Engineer: The target is a DUF2384 domain-containing protein from Halomonas, and its site mixes greasy helical surface with acidic side chains. How does a binder cover the one without stranding the charges of the other? Ours is an 86-residue minibinder.

Target: MYRRIDQLHGHDPGEDVILPLVEAWAGSTKEAQRWYKETPIPALGDLTAQQLVARGRVAEVLSYIEHIEHDGYA

Starting binder: QHFILFADALFRIAEYLKEHSESEIIRLYAENFIDLLKLLVSLYRRIERVPEKDRRRRRRLERRFERWTRVLERFFRKFLAVIASQ

Computed backbone of the complex, before any changes:
């Protein structure tokens, strides 16, 4: 089931929470946005963070980010 | 235990909005706030469990906690702005 961003009047709560967390890891806002939109996450079915957000799976993306920061291996 | 009491109050507010707001936008912000807050509480609990002698790991986790707290605060300010606009 997709969460439709156009029905949210330009708001994207998933992006608003994910990008700041990734910026520290990615090194810049530009690289964080690129990761969000374009980088498949193998552990989450090769979906991008943006695709996962559209499907309402924000919590899984946050857990993934926390996991790779904690372990330092991903 | 100030952080845990504070987090509990924020959970209650966010859960209320998630369950009762007529605005889908507000419900989604509340849901994602809860998602991030849960991870922040988990990080806080891990810091409590780090042995005192492991100062490098403790400080690394504390800096992460501080950074994630600033992200939560930024997100909460956006959430409040959205509420005010509805």
């Amino acid at each position: 089931m997709y969460r439709r961003i156009d029905q949210l009047h330009g708001h994207d709560p998933g992006e608003d929470v994910i990008l700041p967390l990734v910026e520290a890891w990615a090194g810049s806002t530009k690289e964080a946005q690129r990761w969000y939109k374009e980088t498949p996450i193998p552990a989450l079915g090769d979906l991008t963070a943006q695709q996962l957000v559209a499907r309402g799976r924000v919590a899984e993306v946050l857990s993934y980010i926390e996991h790779i920061e904690h372990d330092g291996y991903a | 235990q100030h952080f845990i009491l504070f987090a509990d109050a924020l959970f209650r507010i966010a859960e209320y909005l998630k369950e009762h707001s007529e605005s889908e936008i507000i419900r989604l912000y509340a849901e994602n706030f809860i998602d991030l807050l849960k991870l922040l509480v988990s990080l806080y609990r891990r810091i409590e469990r780090v042995p005192e002698k492991d100062r490098r790991r403790r400080r690394r986790l504390e800096r992460r906690f501080e950074r994630w707290t600033r992200v939560l605060e930024r997100f909460f300010r956006k959430f409040l702005a959205v509420i005010a606009s509805q």

Analyst: It starts with helices 2 and 3 lying across the site. Every structure and every effect on binding here comes from computation, not experiment.

Engineer: Take L43→M + W68→Y. Binder L43, on helix 2, has no steady contact, while W68, on helix 3, rests on target L21, I65, E66 and E69 and hydrogen-bonds to E69. Does the pair weaken binding?

Analyst: No, it is predicted to strengthen it, and this mutant becomes the parent. M43 reaches target E66, while Y68 keeps L21, E66 and the bond to E69. Flexible methionine may add coverage while tyrosine's hydroxyl suits the acid, but their contributions can't be separated.

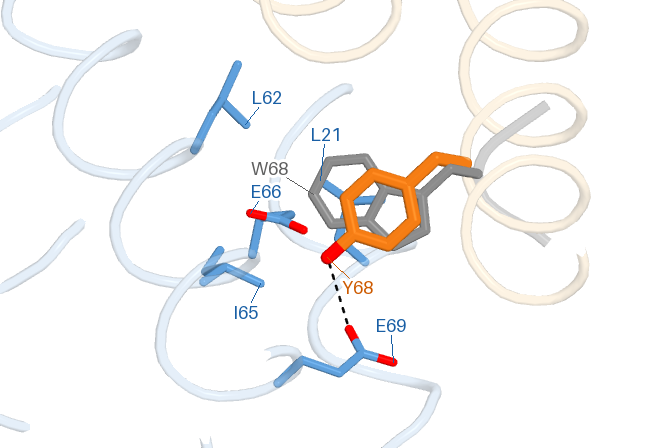
W68→Y beside target L21, L62, I65, E66 and E69, with the old side chain gray, the new one orange and target residues blue. Throughout, dashed lines are the polar contacts of just the one model drawn; the discussion ignores those that don't recur across predictions.

Engineer: Binder R63 has no steady partner, and F75, also on helix 3, covers target P13, D16 and V17. What happens to affinity with R63→E + F75→N?

Analyst: Predicted affinity falls, so the parent stays. E63 finds no partner either, N75 holds only V17, and binder K78 loses its salt bridge to target D16. A small amide probably covers this patch poorly.

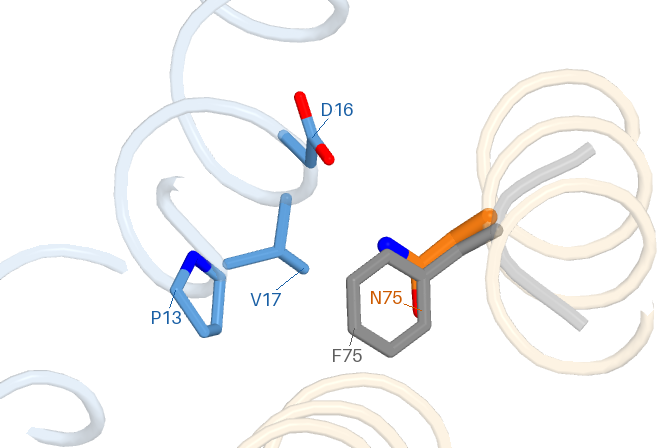
F75→N with target P13, D16 and V17.

Engineer: Binder L39, on helix 2, lies against target L62 and E66. Our R67 touches target A24 and pairs with E69. Is L39→Y + R67→K tighter or looser?

Analyst: Neither; modelled affinity about matches the parent's, and we keep the parent. Y39 adds target A59 and hydrogen bonds to E66 and the S63 backbone, and K67 preserves the salt bridge. Contacts with target L8 disappear, perhaps cancelling any gain.

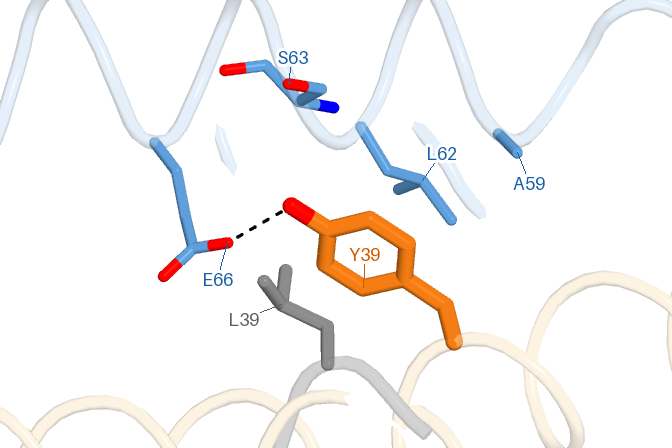
L39→Y with target A59, L62, S63 and E66.

Engineer: Does L39→D + M43→Y + K78→L leave affinity intact? In the parent, L39 sits on target L62 and E66, M43 on E66, and K78 pairs with D16.

Analyst: No, predicted affinity drops sharply, and no reliable bound arrangement emerges. Aspartate would face a leucine and a like charge, and L78 can't form a salt bridge. Either could hurt, as could the bulk of Y43.

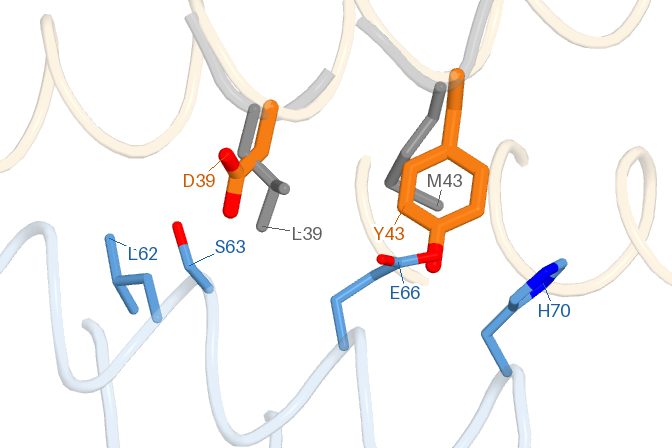
L39→D + M43→Y laid onto the earlier design's pose, with target L62, S63, E66 and H70.

Engineer: Evaluate D35→E + L36→D on helix 2, where D35 meets target A59 and L36 meets target V17.

Analyst: Computed affinity decreases greatly, again without a trustworthy pose. I suspect D36 more than the conservative E35, since burying a carboxylate against valine costs it its water without offering a partner.

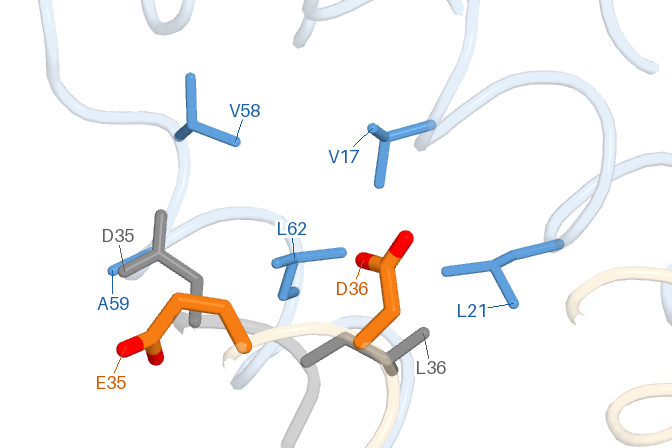
D35→E + L36→D with target V17, L21, V58, A59 and L62.

Engineer: Binder N32, on helix 2, touches target P13 and V58, and our loop residue V50 has no steady contact. Does N32→V + V50→Y weaken binding?

Analyst: No, predicted binding strengthens, giving a new parent. V32 retains both partners and adds target G14 and V17, while binder L36 gains target L62. Y50 only grazes target H70, so the likelier cause is a nonpolar side chain replacing an amide in a nonpolar spot.

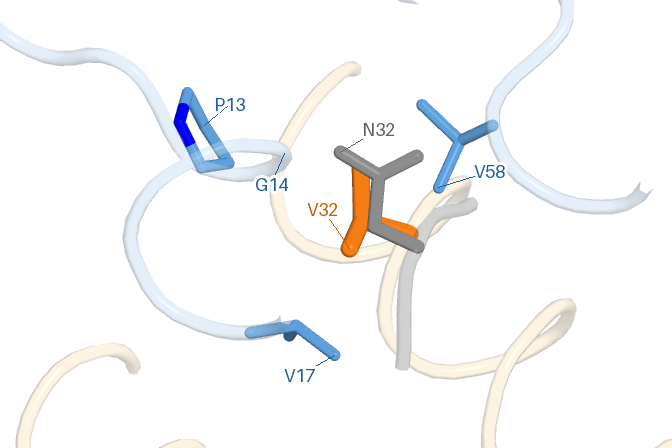
N32→V with target P13, G14, V17 and V58.

Engineer: What does L28→I + R67→H do to affinity? L28, on helix 2, contacts target R3, L8 and P13, and R67 still has A24 and its bridge to E69.

Analyst: Affinity falls in the prediction. I28 loses target L8, and H67 trades its contacts for a hydrogen bond to the target's P20 backbone. Short, mostly neutral histidine is probably a poor substitute for a long cation near E69.

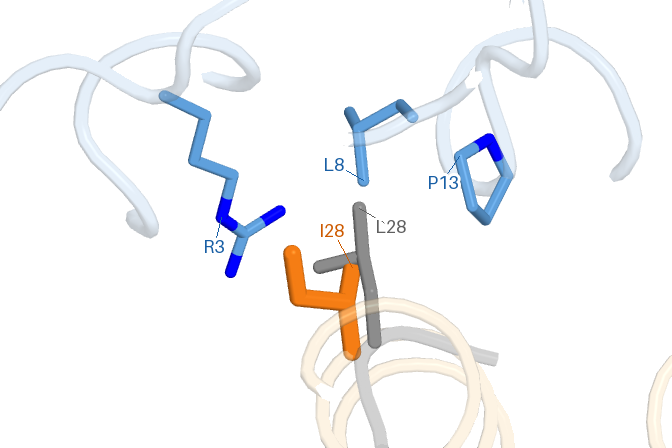
L28→I with target R3, L8 and P13.

Engineer: Binder L36 now lies on target V17 and L62, and L39 on L62 and E66. Tighter or looser with L36→R + L39→F?

Analyst: Much looser, by prediction, and the binder shifts. Both positions lose L62, and our V32 leaves target G14 and V58. Since tyrosine is tolerated at 39 in another mutant, I suspect the charge at 36 more than the ring.

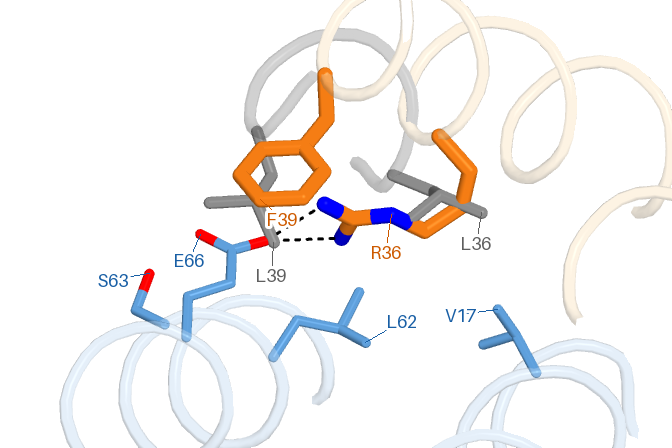
L36→R + L39→F with target V17, L62, S63 and E66.

Engineer: Is affinity intact after E24→N + Y29→N + F75→S? Binder E24 touches target L8. Y29, on helix 2, rests on target H11 and P13 and hydrogen-bonds to D16, and F75 covers P13, D16 and V17.

Analyst: No, modelled affinity drops steeply. N24 has no steady contact, N29 keeps only P13, and S75 just brushes V17. Removing both rings likely leaves this end of the site poorly covered.

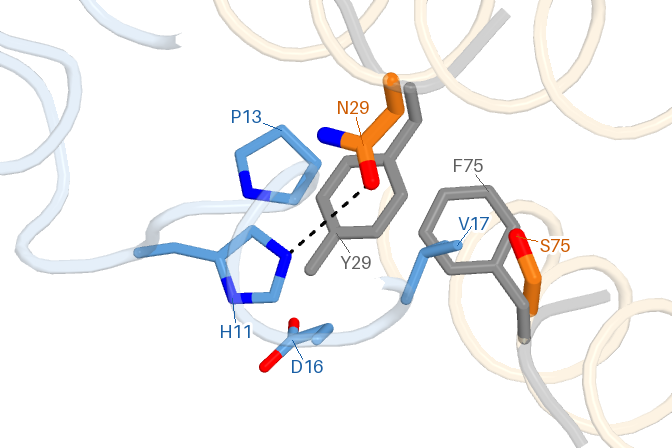
Y29→N + F75→S with target H11, P13, D16 and V17.

Engineer: Assess V71→W + R74→V on helix 3. V71 sits against target P20 and L21, and R74 hardly reaches P20.

Analyst: Expected affinity decreases markedly. W71 has the same partners as valine, V74 has no steady one, and binder V32 loses target G14. Tryptophan may prop the helices apart, though the contacts explain little of so large a loss.

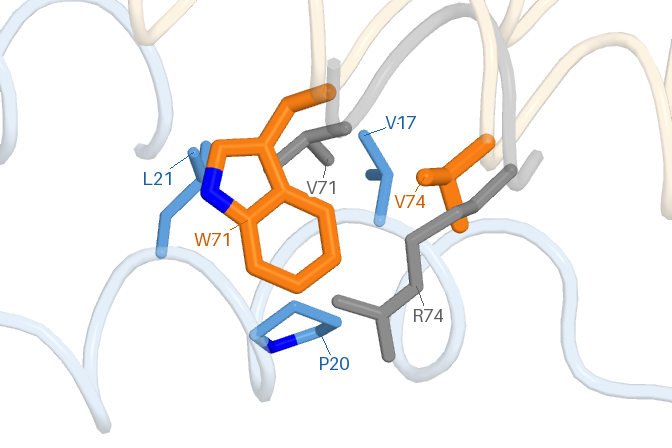
V71→W + R74→V with target V17, P20 and L21.

Engineer: Does Y29→L + R57→Q + V82→L weaken binding? Y29 holds target H11, P13 and D16. On helix 3, R57 has no steady contact and V82 skims H11.

Analyst: Yes, by a large predicted margin. Q57 grazes target A74 and L82 gains target L8, but L29 retains only P13. Losing tyrosine's ring and hydroxyl is the most plausible cause.

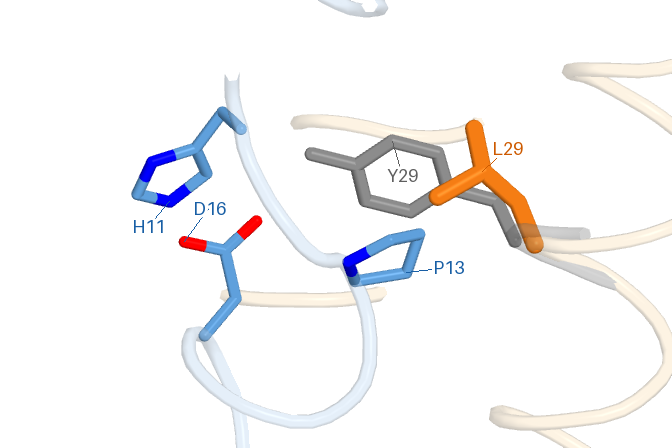
Y29→L with target H11, P13 and D16.

Engineer: Binder L28 touches target R3, L8 and P13, and its helix neighbour E31 forms a salt bridge with R3. What becomes of affinity with L28→F + E31→R?

Analyst: Computed affinity falls. F28 keeps P13 but exchanges R3 and L8 for target Y2, and R31 scarcely meets target M1. Reversing the charge breaks the bridge with no replacement, which may contribute.

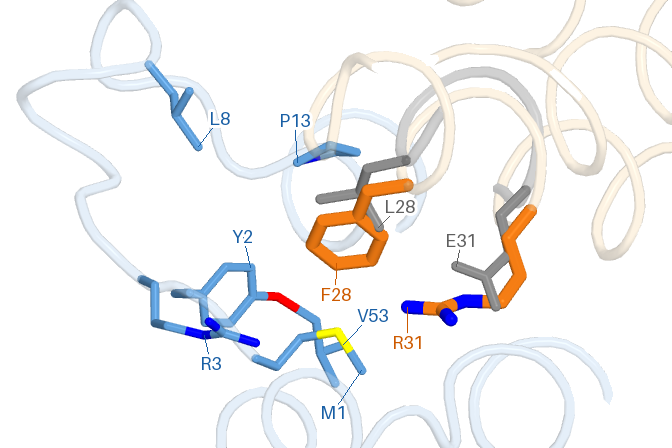
L28→F + E31→R with target M1, Y2, R3, L8 and P13.

Engineer: Is V32→A + Y68→F tighter or looser than the parent? V32 covers target P13, G14, V17 and V58, while Y68 lies on target L21 and E66 and bonds to E69.

Analyst: Looser, as modelled. A32 reaches only P13, and F68 keeps its packing but has no hydroxyl for E69. Both deletions plausibly cost something.

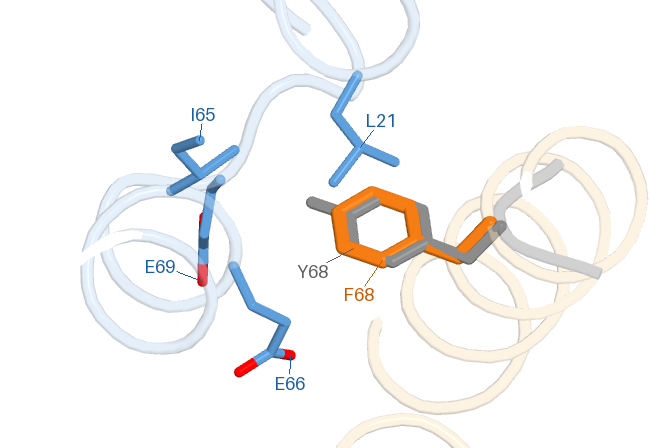
Y68→F with target L21, I65, E66 and E69.

Engineer: Does I25→E + L28→R + F75→H preserve affinity? I25, on helix 2, touches target L8, H11 and P13. L28 has R3, L8 and P13, and F75 has P13, D16 and V17.

Analyst: Predicted affinity actually increases, and this becomes the parent. R28 forms a salt bridge with target D12 while staying on P13. E25 has no steady contact, H75 keeps only V17, and binder R74 bonds to the target's D16 backbone. Our Y29 loses H11 and D16, and our E31 loses R3. The new charge pairing may outweigh those losses, though no mutation is isolated. H75 touches no more than N75 does, so contacts alone don't distinguish them.

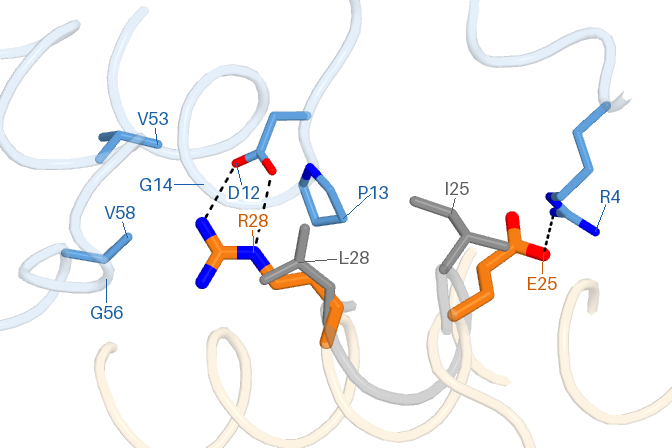
L28→R + I25→E with target D12, P13, G14, V53 and V58.

Engineer: Evaluate Y68→H + V71→I. Y68 has target L21, E66 and the E69 bond, and V71 now sits on target V17 and L21.

Analyst: Affinity is predicted to decrease sharply. I71 adds target P20, but H68 keeps only L21, and binder L39 and R64 also lose packing. Histidine may be too short to reach the glutamates, or isoleucine may crowd the interface.

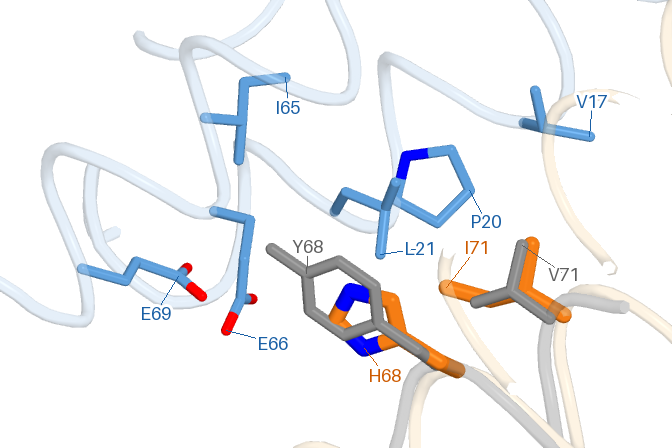
V71→I + Y68→H with target V17, P20, L21, E66 and E69.

Engineer: Does R28→S + Y29→L + L39→K weaken binding? R28 pairs with target D12, both it and Y29 touch P13, and L39 lies on L62 and E66.

Analyst: Yes, greatly, in the prediction. K39 keeps L62, bonds to target S63 and pairs with E66, and L29 keeps P13. But S28 loses D12 and only grazes P13, and our Y68 leaves E66. The new salt bridge seemingly can't make up for the other changes.

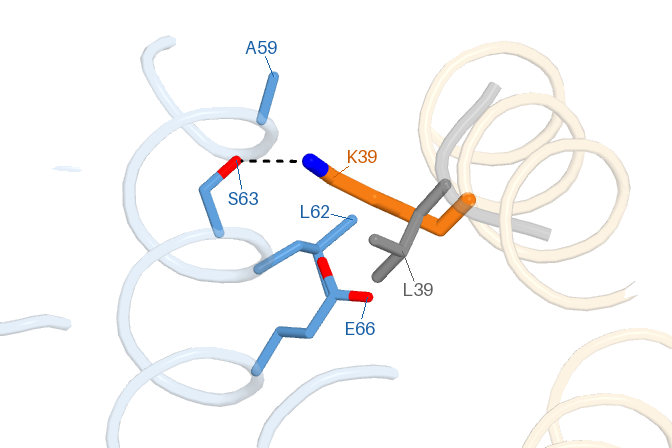
L39→K with target A59, L62, S63 and E66.

Engineer: What happens to affinity with L5→A + R57→K + F65→V? Binder L5, on helix 1, and F65, on helix 3, have no steady target contact, and R57 brushes target H70.

Analyst: Predicted affinity holds about steady, and the parent stays. None of the replacements engages the target, which probably explains it. Binder R74 loses its bond to the D16 backbone at no evident cost.

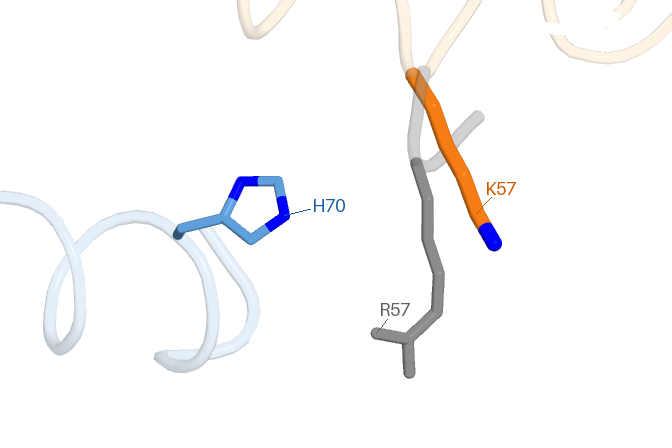
R57→K with target H70.

Engineer: Tighter or looser with Y29→E + L61→H + Y68→F? Y29 touches target P13, L61 on helix 3 skims target E66, and Y68 holds L21, E66 and E69.

Analyst: Far looser, as computed. H61 gains target H70 and E29 stays on P13, but F68 retains only L21. The missing hydroxyl likely matters, and E29 brings negative charge near target D12 and D16.

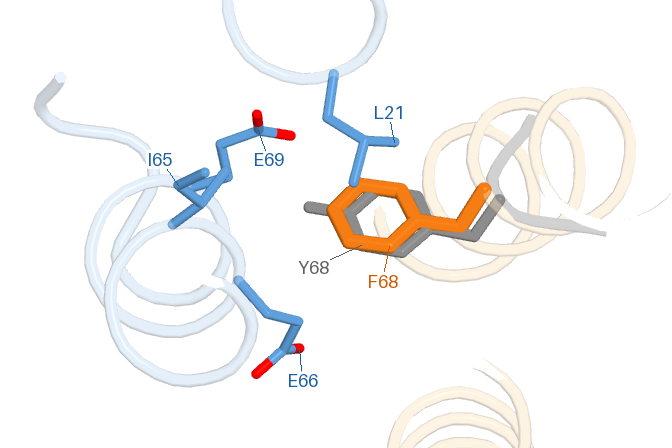
Y68→F with target L21, I65, E66 and E69.

Engineer: Which design comes out best overall?

Analyst: The one carrying I25→E + L28→R + N32→V + L43→M + V50→Y + W68→Y + F75→H. It is predicted to bind far better than the start, with a confidently modelled interface.

Final binder: QHFILFADALFRIAEYLKEHSESEEIRRYAEVFIDLLKLLVSMYRRIERYPEKDRRRRRRLERRFERYTRVLERHFRKFLAVIASQ

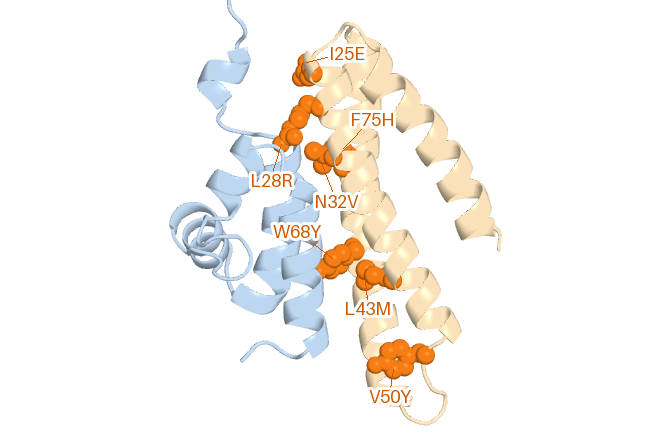
The final complex, with the target pale blue, the binder pale orange and side chains that differ from the start as orange spheres.

Engineer: So what does this target want from a binder?

Analyst: The predictions favor a nonpolar centre flanked by cations, though the mutations come in groups, so each preference is an inference. Binder V32, L36, L39 and V71 supply modest hydrophobic side chains for target P13, V17, L21 and L62, with M43 resting on E66. Tyrosine suits binder position 68, covering L21 while bonding to E69. Every mutant replacing our Y29 fares far worse, even once its D16 bond is gone, and position 75 seems to prefer a ring.

Around that centre, binder R28 pairs with target D12, K78 with D16, and R46, R64 and R67 with E66 or E69. The predictions argue against charge at binder position 36, acid at 39, extra bulk at 71, shrinking 32, and trading the rings at 29 or 75 for small polar groups.